The target is the histidine phosphotransferase ChpT from Paracoccaceae: MYGEMDLDGLIGSRICHDLISPLGAIGNGVELLSMAGLPDIPELTLISESVDNANARIRFFRIAFGAAQEGSRIGHSELRSVLADLYRGNRLIVEWRVQQDVDRAEAKLAFLALQCLESALPWGGRVKVTLTDDRWNLFSTADRLKVDVPLWEMLTNPRSVAPVQPSNVHFALIHPAASKLGRRVATSIGDTSVSISF

The starting binder is a nanobody: QVQLQESGGGLVQAGGSLRLSCAASGTIVSINARGWYRQAPGKERELVAGIFRDGGTYYADSVKGRFTISRDNAKNTVYLQMNSLKPEDTAVYYCAVLIRDRGTGRRYRDYWGQGTQVTVSS

Structure prediction before any mutation:
């Protein structure tokens, strides 16, 4: 029995899958140069760090935008590793406090929600992610927030429509992903805090 | 702190085979690559074979088709199967690992074994 086709997710999965291999090959090439005795010069450091960042971003995108097959699960150590690599040195600090394996589709929704929070914290901040009694909570704090109200209304109001760009498409993806899970998204926006739960 | 121990070296006749092993112990976090190097008398140490985190491999031209690198991640061990050995393969063989050192400004920190002698007689 096939589930309904998730063409958008399949396209995301394909793009991410097809990029992982060439990025891996570039990373291996840099490692080979080091193994063959090339001096540790700043140019190699820049290339190596750029490849690491690209790999982390592709792995994140595969989870956030890729297809999430019903019943499939993902390990918490993998989720923590992706986030650690992606946010290393970033002004946004992400504390992933989920210590159990989770439903792959729930991880997708959590990562989409994390992108929404990141959009509200362009000057940095802290995000804490928990899963307690089958309820996800992503709670963020920062000295300064940037909340685009029309975009945030789309998270909880399916009749709310705002134009999206590639850089904020994650706002349009939240409600469909939550609906597939039978979950309701709730938000809370304060002066120095913003949260998403589902 | 990674410690490496090579084994499997010895004396073999030309055309023979040997299998080298390198077991890693200690705090093993985020090994990026593992390699086998060799140093013949009067020569500089050279990379012979490498295996990357993703399982991809590299071989020096002088050993392609004769040597195979492999790993067992559960045992933290890397192997070098050396077939069709020639007298010019005589060397001390070293195992090394590369670990990304992100906190010190160095790109990689390498750890080396003490080496194992391989002697190929005519």
């Amino acid at each position: 029995m096939y589930g309904e086709m998730d063409l958008d997710g399949l396209i995301g999965s394909r793009i991410c899958h097809d990029l992982i291999s060439p990025l891996g090959a570039i990373g291996n090439g840099v490692e080979l140069l080091s193994m063959a005795g090339l001096p540790d010069i700043p140019e190699l450091t820049l290339i190596s760090e750029s490849v690491d960042n690209a790999n982390a971003r592709i792995r994140f995108f595969r989870i956030a935008f890729g297809a999430a097959q019903e019943g499939s699960r993902i390990g918490h150590s993998e989720l923590r590793s992706v986030l650690a690599d992606l946010y290393r040195g970033n002004r946004l600090i992400v504390e992933w406090r989920v210590q159990q394996d989770v439903d792959r589709a729930e991880a997708k929704l959590a990562f989409l929600a994390l992108q929404c929070l990141e959009s509200a914290l362009p000057w940095g901040g802290r995000v804490k992610v928990t899963l307690t009694d089958d309820r996800w909570n992503l709670f963020s704090t920062a000295d300064r927030l940037k909340v685009d109200v029309p975009l945030w209304e789309m998270l909880t109001n399916p009749r709310s429509v705002a134009p999206v760009q590639p850089s904020n498409v994650h706002f349009a993806l939240i409600h469909p992903a939550a609906s597939k899970l039978g979950r309701r998204v709730a938000t809370s926006i304060g002066d120095t805090s913003v949260s998403i739960s589902f | 702190q990674v410690q490496l121990q090579e084994s499997g070296g010895g004396l073999v006749q030309a055309g023979g085979s040997l299998r080298l092993s390198c077991a890693a112990s200690g705090t093993i976090v985020s090994i990026n690559a593992r390699g086998w190097y060799r140093q013949a008398p009067g020569k500089e140490r050279e990379l012979v074979a490498g295996i990357f985190r993703d399982g991809g491999t590299y071989y020096a031209d002088s050993v392609k088709g004769r040597f195979t690198i492999s790993r067992d991640n559960a045992k933290n061990t890397v192997y070098l199967q050396m077939n069709s050995l020639k007298p010019e393969d005589t060397a001390v063989y070293y195992c090394a690992v590369l670990i990304r050192d992100r906190g010190t400004g160095r790109r990689y920190r390498d750890y080396w074994g003490q080496g194992t002698q391989v002697t190929v007689s005519s």

The site is mostly helical. Target residues Leu32 and Met35 form a hydrophobic patch beside the polar Asn28, Glu31 and Ser34, while Asp40, Ser48, Glu49, Asp52, Asp85 and Arg88 offer hydrogen bonds and charges. The nanobody meets this surface with its three CDR loops and part of its framework. Numbering runs sequentially along each chain and follows no antibody scheme.

All structures and outcomes here are computed rather than measured, with each effect resting on how a model rates the predicted interface. Every step makes replacements in the running best binder, and only improvements carry forward.

Q: What does G35R/R107Q, in CDR1 and CDR3, do to the starting design?

A: Predicted binding is reduced. Binder Gly35 only grazes target Met35, whereas Arg107 hydrogen-bonds to target Ser34, uses its backbone to bond to Asp40, and lies against Leu44 and Ser48. The variant cannot be placed reliably, so its contacts are unknown. Crowding at position 35 or the shorter, uncharged glutamine at 107 could be responsible.

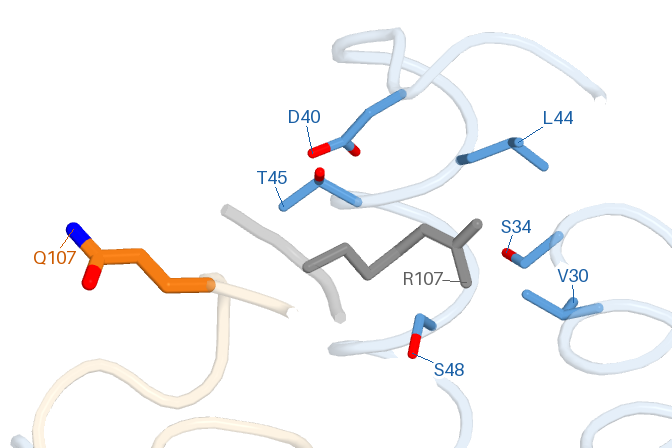
R107Q near target Ser34, Asp40, Leu44 and Ser48, with the variant overlaid on the earlier pose, the old side chain gray, the new one orange and the target blue. Dashes in these pictures mark polar contacts in a single prediction; the text follows the consensus of the predictions, so the two can differ.

Q: How does F52N in CDR2 fare?

A: It scores below the running best. The binder's Phe52 rests against target Asn28, Glu31 and Leu32, and with asparagine there the model finds no convincing arrangement. A small polar amide probably cannot cover this stretch of helix as a broad ring does.

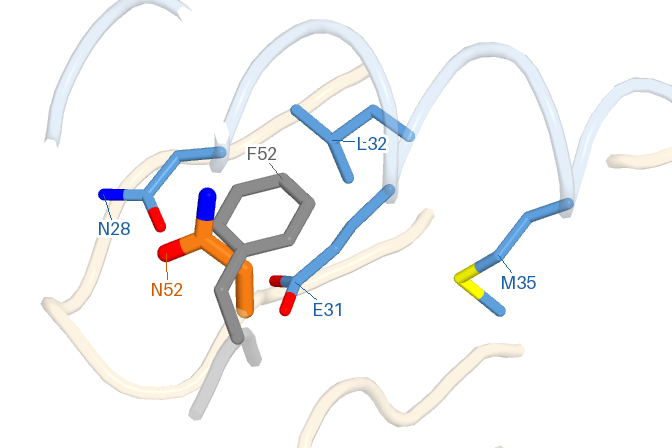
F52N beside target Asn28, Glu31, Leu32 and Met35.

Q: What comes of R100K in CDR3?

A: Predicted affinity rises, and R100K joins the running best. The binder's Arg100 makes a salt bridge with target Asp52 and a hydrogen bond to Ser48. Lysine keeps the bridge and drops the hydrogen bond. Either positive charge suits the aspartate, and the contacts do not explain why lysine is preferred.

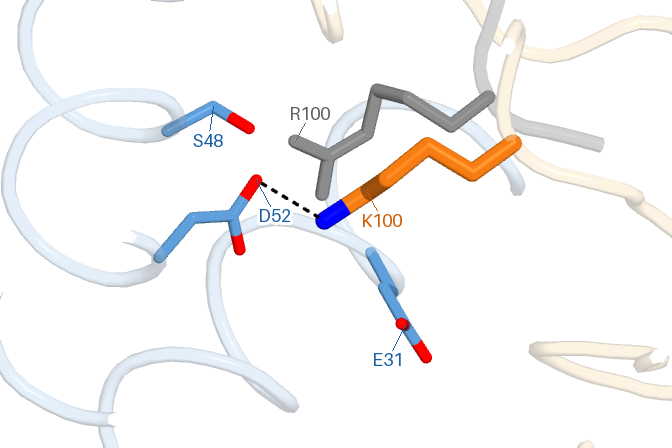
R100K with target Glu31, Ser48 and Asp52.

Q: What about G50Q/L98A, in CDR2 and CDR3?

A: The modelled interface deteriorates sharply, leaving no dependable pose. Both binder positions face target Met35, which Gly50 brushes and Leu98 presses against. Glutamine may crowd the methionine while alanine withdraws its hydrophobic cover, but this step cannot separate the two.

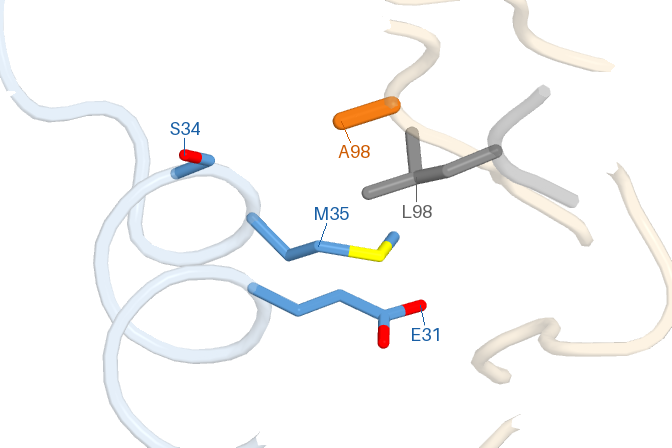
L98A near target Glu31, Ser34 and Met35.

Q: How does the model respond to F52L/R102K, also in CDR2 and CDR3?

A: It rates the variant less likely to bind, and cannot place it with confidence. Leucine stays hydrophobic but lacks the flat ring that covers target Asn28, Glu31 and Leu32. The binder's Arg102 sits near target Arg88, positive against positive, and lysine keeps that charge. Either replacement may contribute.

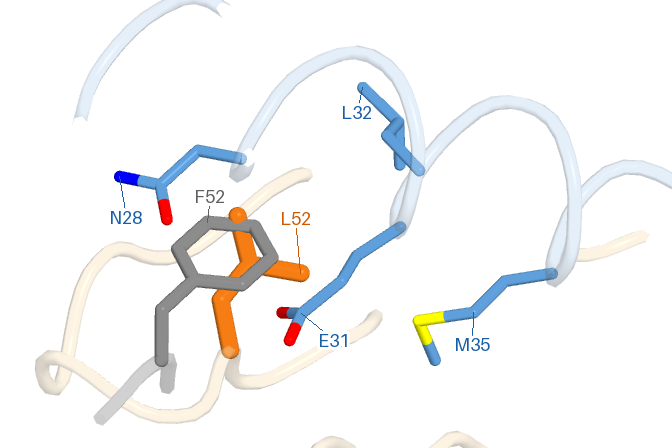
F52L against target Asn28, Glu31, Leu32 and Met35.

Q: What happens when Y108F removes a hydroxyl from CDR3?

A: Predicted binding is essentially unchanged, so tyrosine stays. The ring moves from target Glu31 and Ser34 to Val30 and Glu31. Binder Ala33 and Leu98 also gain contact with target Glu31, and binder Arg106 with target Glu49, without net benefit. The hydroxyl appears dispensable in this design.

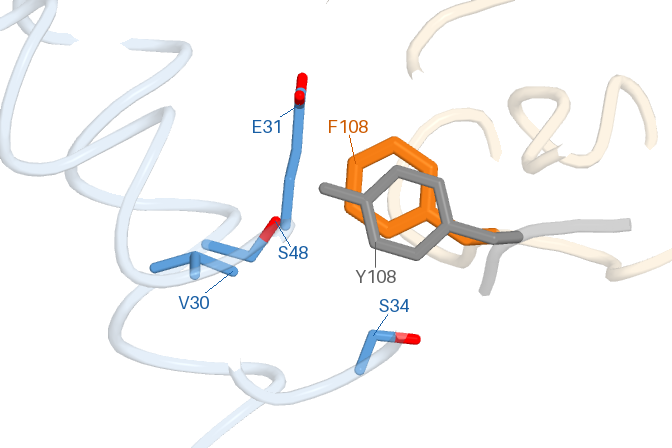
Y108F among target Val30, Glu31, Ser34 and Ser48.

Q: Where does R34S/F52L, in CDR1 and CDR2, land?

A: It scores below the running best, with no trustworthy structure to inspect. Binder Arg34 has only marginal contact with target Met35, while Phe52 lies along target Asn28, Glu31 and Leu32. Both variants carrying F52L lose ground, which casts suspicion on the missing ring, although neither isolates it.

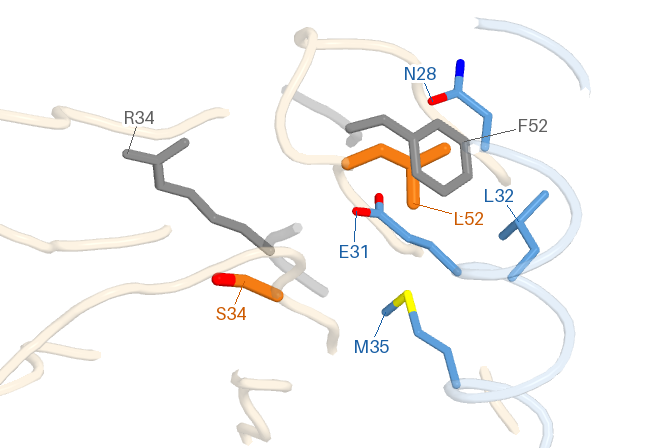
R34S/F52L with target Asn28, Glu31, Leu32 and Met35.

Q: What does G35F do in CDR1?

A: Predicted affinity holds about level, and glycine is retained. The new ring reaches target Leu32 and Met35, where glycine hardly made contact, but the pose shifts and binder Ala33 and Leu47 lose their hold on that methionine. Binder Arg106 gains a salt bridge to target Asp52 while approaching the like-charged Arg88. Gains and losses seem to cancel.

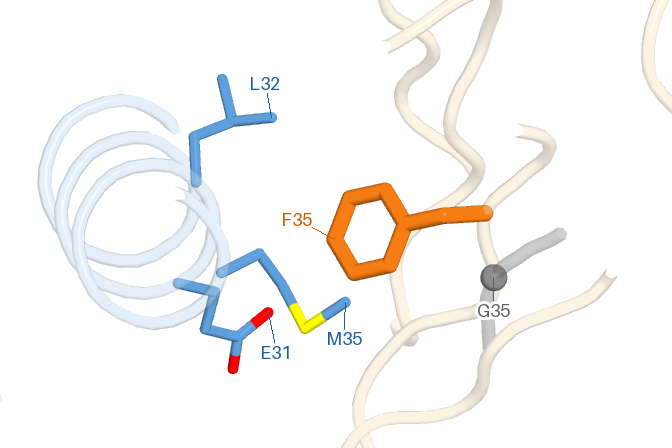
G35F beside target Glu31, Leu32 and Met35.

Q: And Y108V, which swaps a CDR3 ring for a small branched side chain?

A: It scores about the same and is not kept. Tyrosine leans on target Glu31 and Ser34, whereas valine finds no lasting partner, and binder Asn32 also loses its hydrogen bond to target Glu31. Those contacts apparently contribute little at this stage.

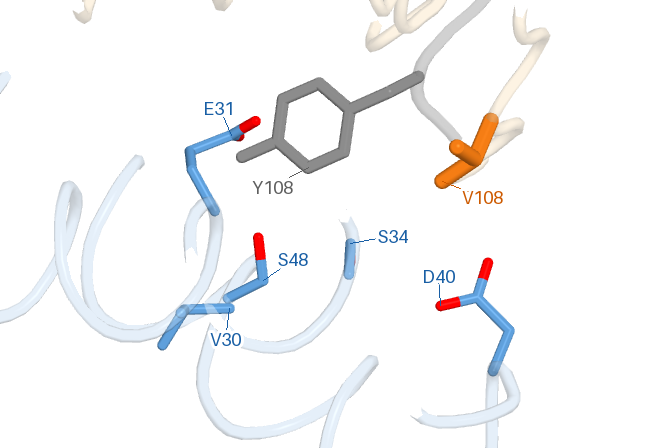
Y108V near target Val30, Glu31, Ser34, Asp40 and Ser48.

Q: What follows from G50R/L98F?

A: Predicted affinity falls steeply. Binder Gly50 and Leu98 both border target Met35, and enlarging them together leaves the model without a reliable pose. Overfilling the space around the methionine is a plausible cause, particularly with a long, charged arginine where there was no side chain.

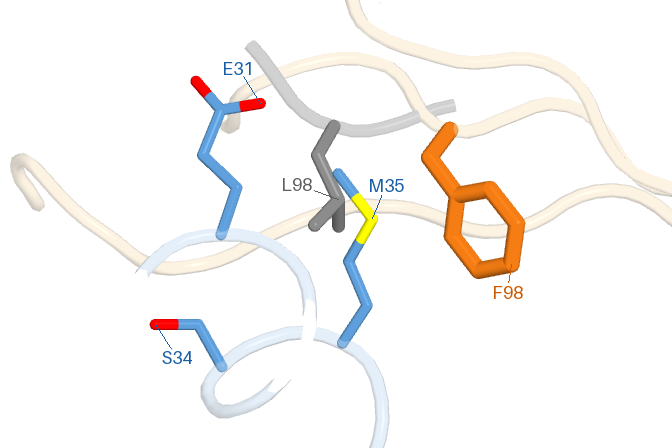
L98F beside target Glu31, Ser34 and Met35.

Q: How does D54N/R102Y, in CDR2 and CDR3, compare?

A: The modelled interface improves, and both replacements carry forward. Binder Asn54 keeps the hydrogen bond that aspartate made to target Asn28. Tyr102 lies against target Arg88 and hydrogen-bonds to it, where arginine had offered a like charge. Relieving that repulsion is a reasonable explanation, though D54N may share the credit.

Nearby contacts rearrange too. Target Glu31 trades binder Asn32 and Tyr108 for Ala33 and the backbone of Arg53, and binder Phe52 now reaches target Met35.

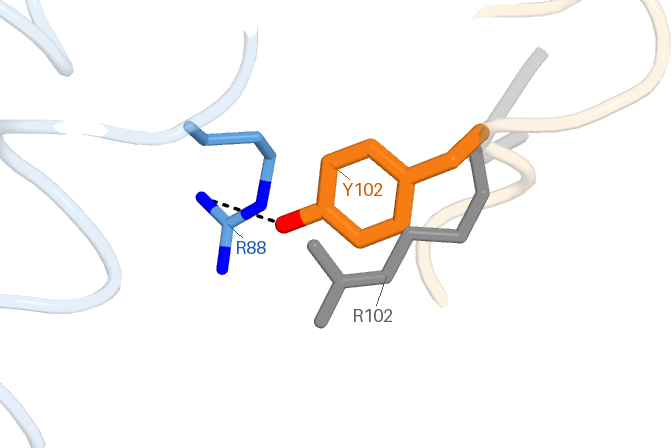
R102Y and target Arg88, with the old binder overlaid on the new pose.

Q: What is the effect of L98F/R106I, both in CDR3?

A: Predicted binding is about the same, so neither is adopted. Binder Leu98 touches target Ser34 and Met35, and phenylalanine keeps only the latter. Ile106 exchanges arginine's salt bridge to target Asp40 for packing against Ser48 and Glu49. Binder Ala33 loses target Glu31, and the hydrogen bonds from binder Tyr102 and Arg107 to target Arg88 and Asp40 disappear. Since Phe98 is tolerated here, G50R becomes the likelier culprit in G50R/L98F.

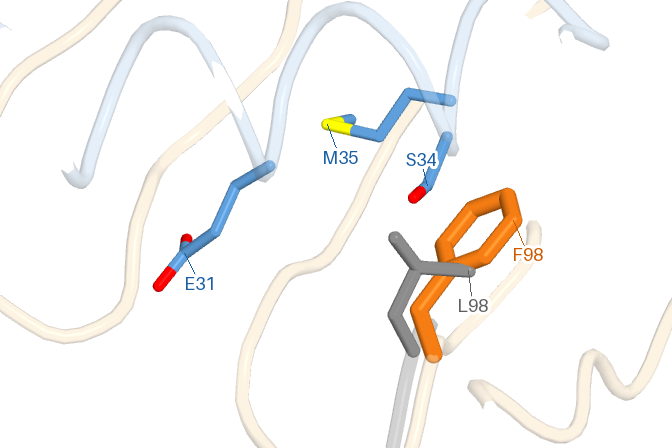
L98F with target Glu31, Ser34 and Met35.

Q: What does L98V do on its own?

A: Predicted affinity falls. Valine still meets target Met35 but no longer reaches Ser34. Binder Arg107 lets go of target Asp40 and Ser48, and new contacts from binder Arg106 to target Glu49 and from binder Tyr108 to target Val30 and Ser48 do not compensate. Phenylalanine also lacked the Ser34 contact, so side-chain bulk may matter more than that particular interaction.

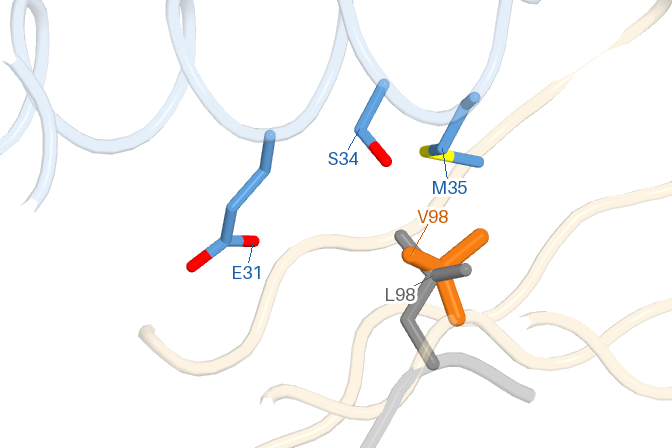
L98V facing target Glu31, Ser34 and Met35.

Q: How does F52H/R107K turn out?

A: By the model, it is far less likely to bind, and its placement is uncertain. In the running best, Phe52 spans target Asn28, Glu31, Leu32 and Met35, while Arg107 lies along target Thr45 and Ser48 and bonds through its backbone to Asp40. Histidine is smaller and more polar than phenylalanine, and lysine lacks arginine's flat guanidinium group. Either difference could matter.

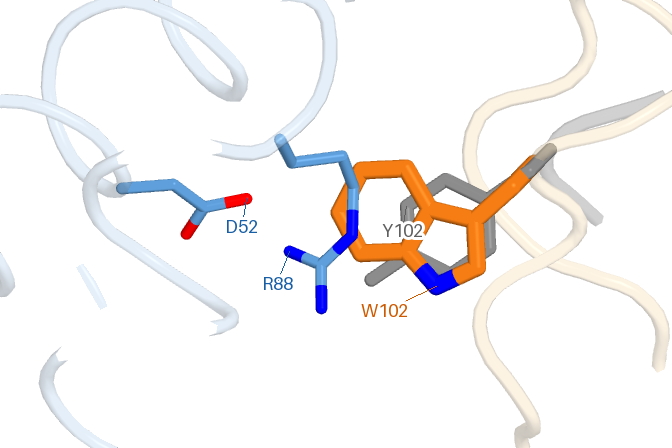
Y102W with target Asp52 and Arg88.



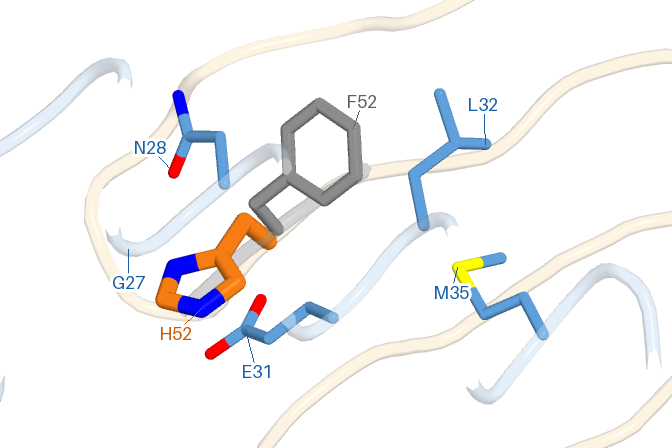
F52H near target Asn28, Glu31, Leu32 and Met35, with the variant overlaid on the earlier pose.

Q: What about Y102W, tried just before that step on the same running best?

A: The modelled interface is about as good, and tyrosine stays. Tryptophan still rests on target Arg88 but lacks tyrosine's hydrogen bond to it, which suggests that bond is not essential.

Q: What happens with F52Y/Y102H?

A: It scores level with the running best and is set aside. Binder Tyr52 covers target Asn28, Glu31, Leu32 and Met35 just as phenylalanine does, consistent with a preference for a six-membered aromatic ring. Binder His102 stays against target Arg88 without the hydrogen bond, so this position seems to accept a wider range of rings.

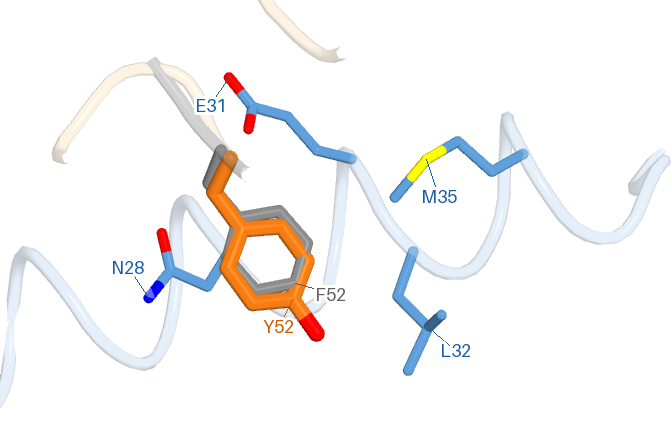
F52Y against target Asn28, Glu31, Leu32 and Met35.

Q: What does G50A change by adding a methyl group to CDR2?

A: Predicted binding is effectively unchanged, and glycine remains. Alanine makes fuller contact with target Met35, but binder Phe52 loses its own. Target Glu31 switches from binder Ala33 and Arg53 to Asn32, Leu98 and Tyr108. There seems to be room for a methyl here, with no advantage in filling it.

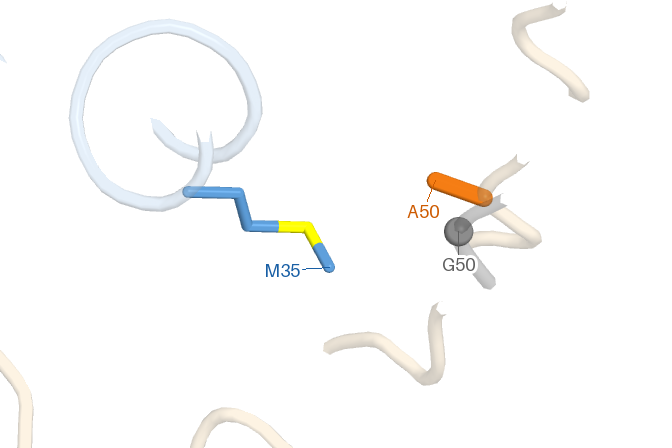
G50A next to target Met35.

Q: How does R106G/D110H in CDR3 fare?

A: Predicted binding is improved, and both replacements are kept. Binder Gly106 gives up arginine's salt bridge to target Asp40 and only skims Thr45 and Glu49. Binder Asp110 had no stable partner, whereas His110 hydrogen-bonds to the side chain and backbone of target Ser34.

Elsewhere, binder Lys100 gains a salt bridge to target Glu49, and binder Leu98 trades target Met35 for Glu31. Binder Tyr108 takes over target Ser48 from binder Arg107, which also loses its backbone bond to target Asp40. The new histidine bonds, a more flexible loop or both could explain the gain.

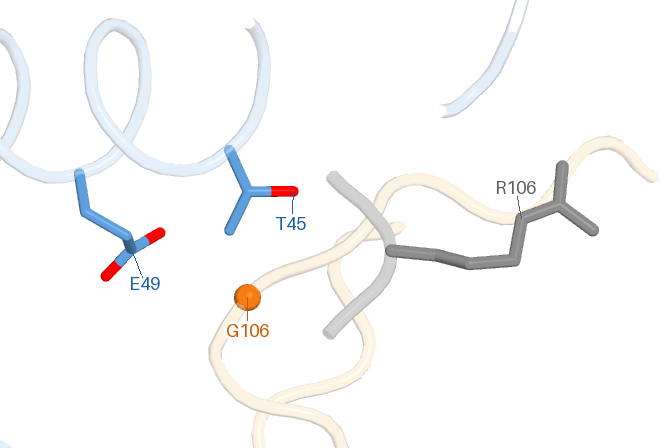
R106G near target Thr45 and Glu49, with the old binder overlaid on the new pose.

The best design overall carries D54N/R100K/R102Y/R106G/D110H. It scores far above the start, with a moderately confident predicted interface, and its sequence is: QVQLQESGGGLVQAGGSLRLSCAASGTIVSINARGWYRQAPGKERELVAGIFRNGGTYYADSVKGRFTISRDNAKNTVYLQMNSLKPEDTAVYYCAVLIKDYGTGGRYRHYWGQGTQVTVSS

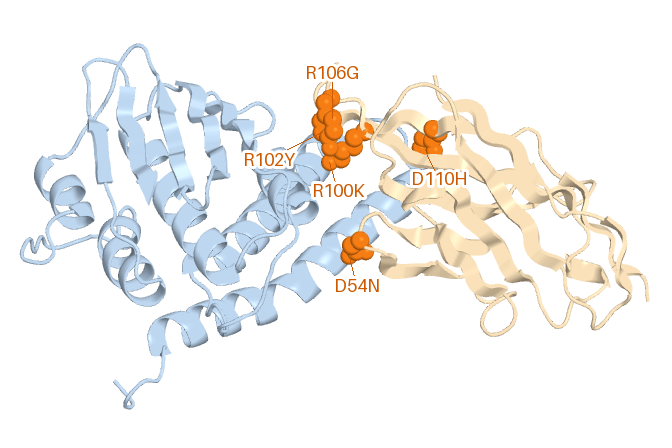
The whole final complex, with the target pale blue, the binder pale orange and the side chains that differ from the start as orange spheres.

The predictions favor a binder that fits snugly around target Leu32 and Met35. The clearest preference is for phenylalanine at binder position 52, with tyrosine apparently tolerated. Binder Tyr37, Leu47 and Tyr58 complete the hydrophobic cover, though they are never varied. Position 98 seems to need a hydrophobic side chain at least as large as leucine, and position 50 a glycine or alanine.

Around that core, they favor polar partners matched to the target: lysine at binder position 100 for target Glu49 and Asp52, and an aromatic ring at 102 for target Arg88. The best design also pairs binder Asn54 with target Asn28 and binder His110 with target Ser34, alongside glycine at 106, although none of these is tested alone. Binder Arg53 and Arg107 form salt bridges to target Asp85 and Asp40, respectively, while binder position 108 is forgiving where tested.

The predictions argue against a small polar residue at binder position 52 or a shortened side chain at 98. Less certainly, because the evidence comes from paired replacements, they also discourage leucine or histidine at 52, long side chains at 50, a positive charge facing target Arg88, and replacing binder Arg107.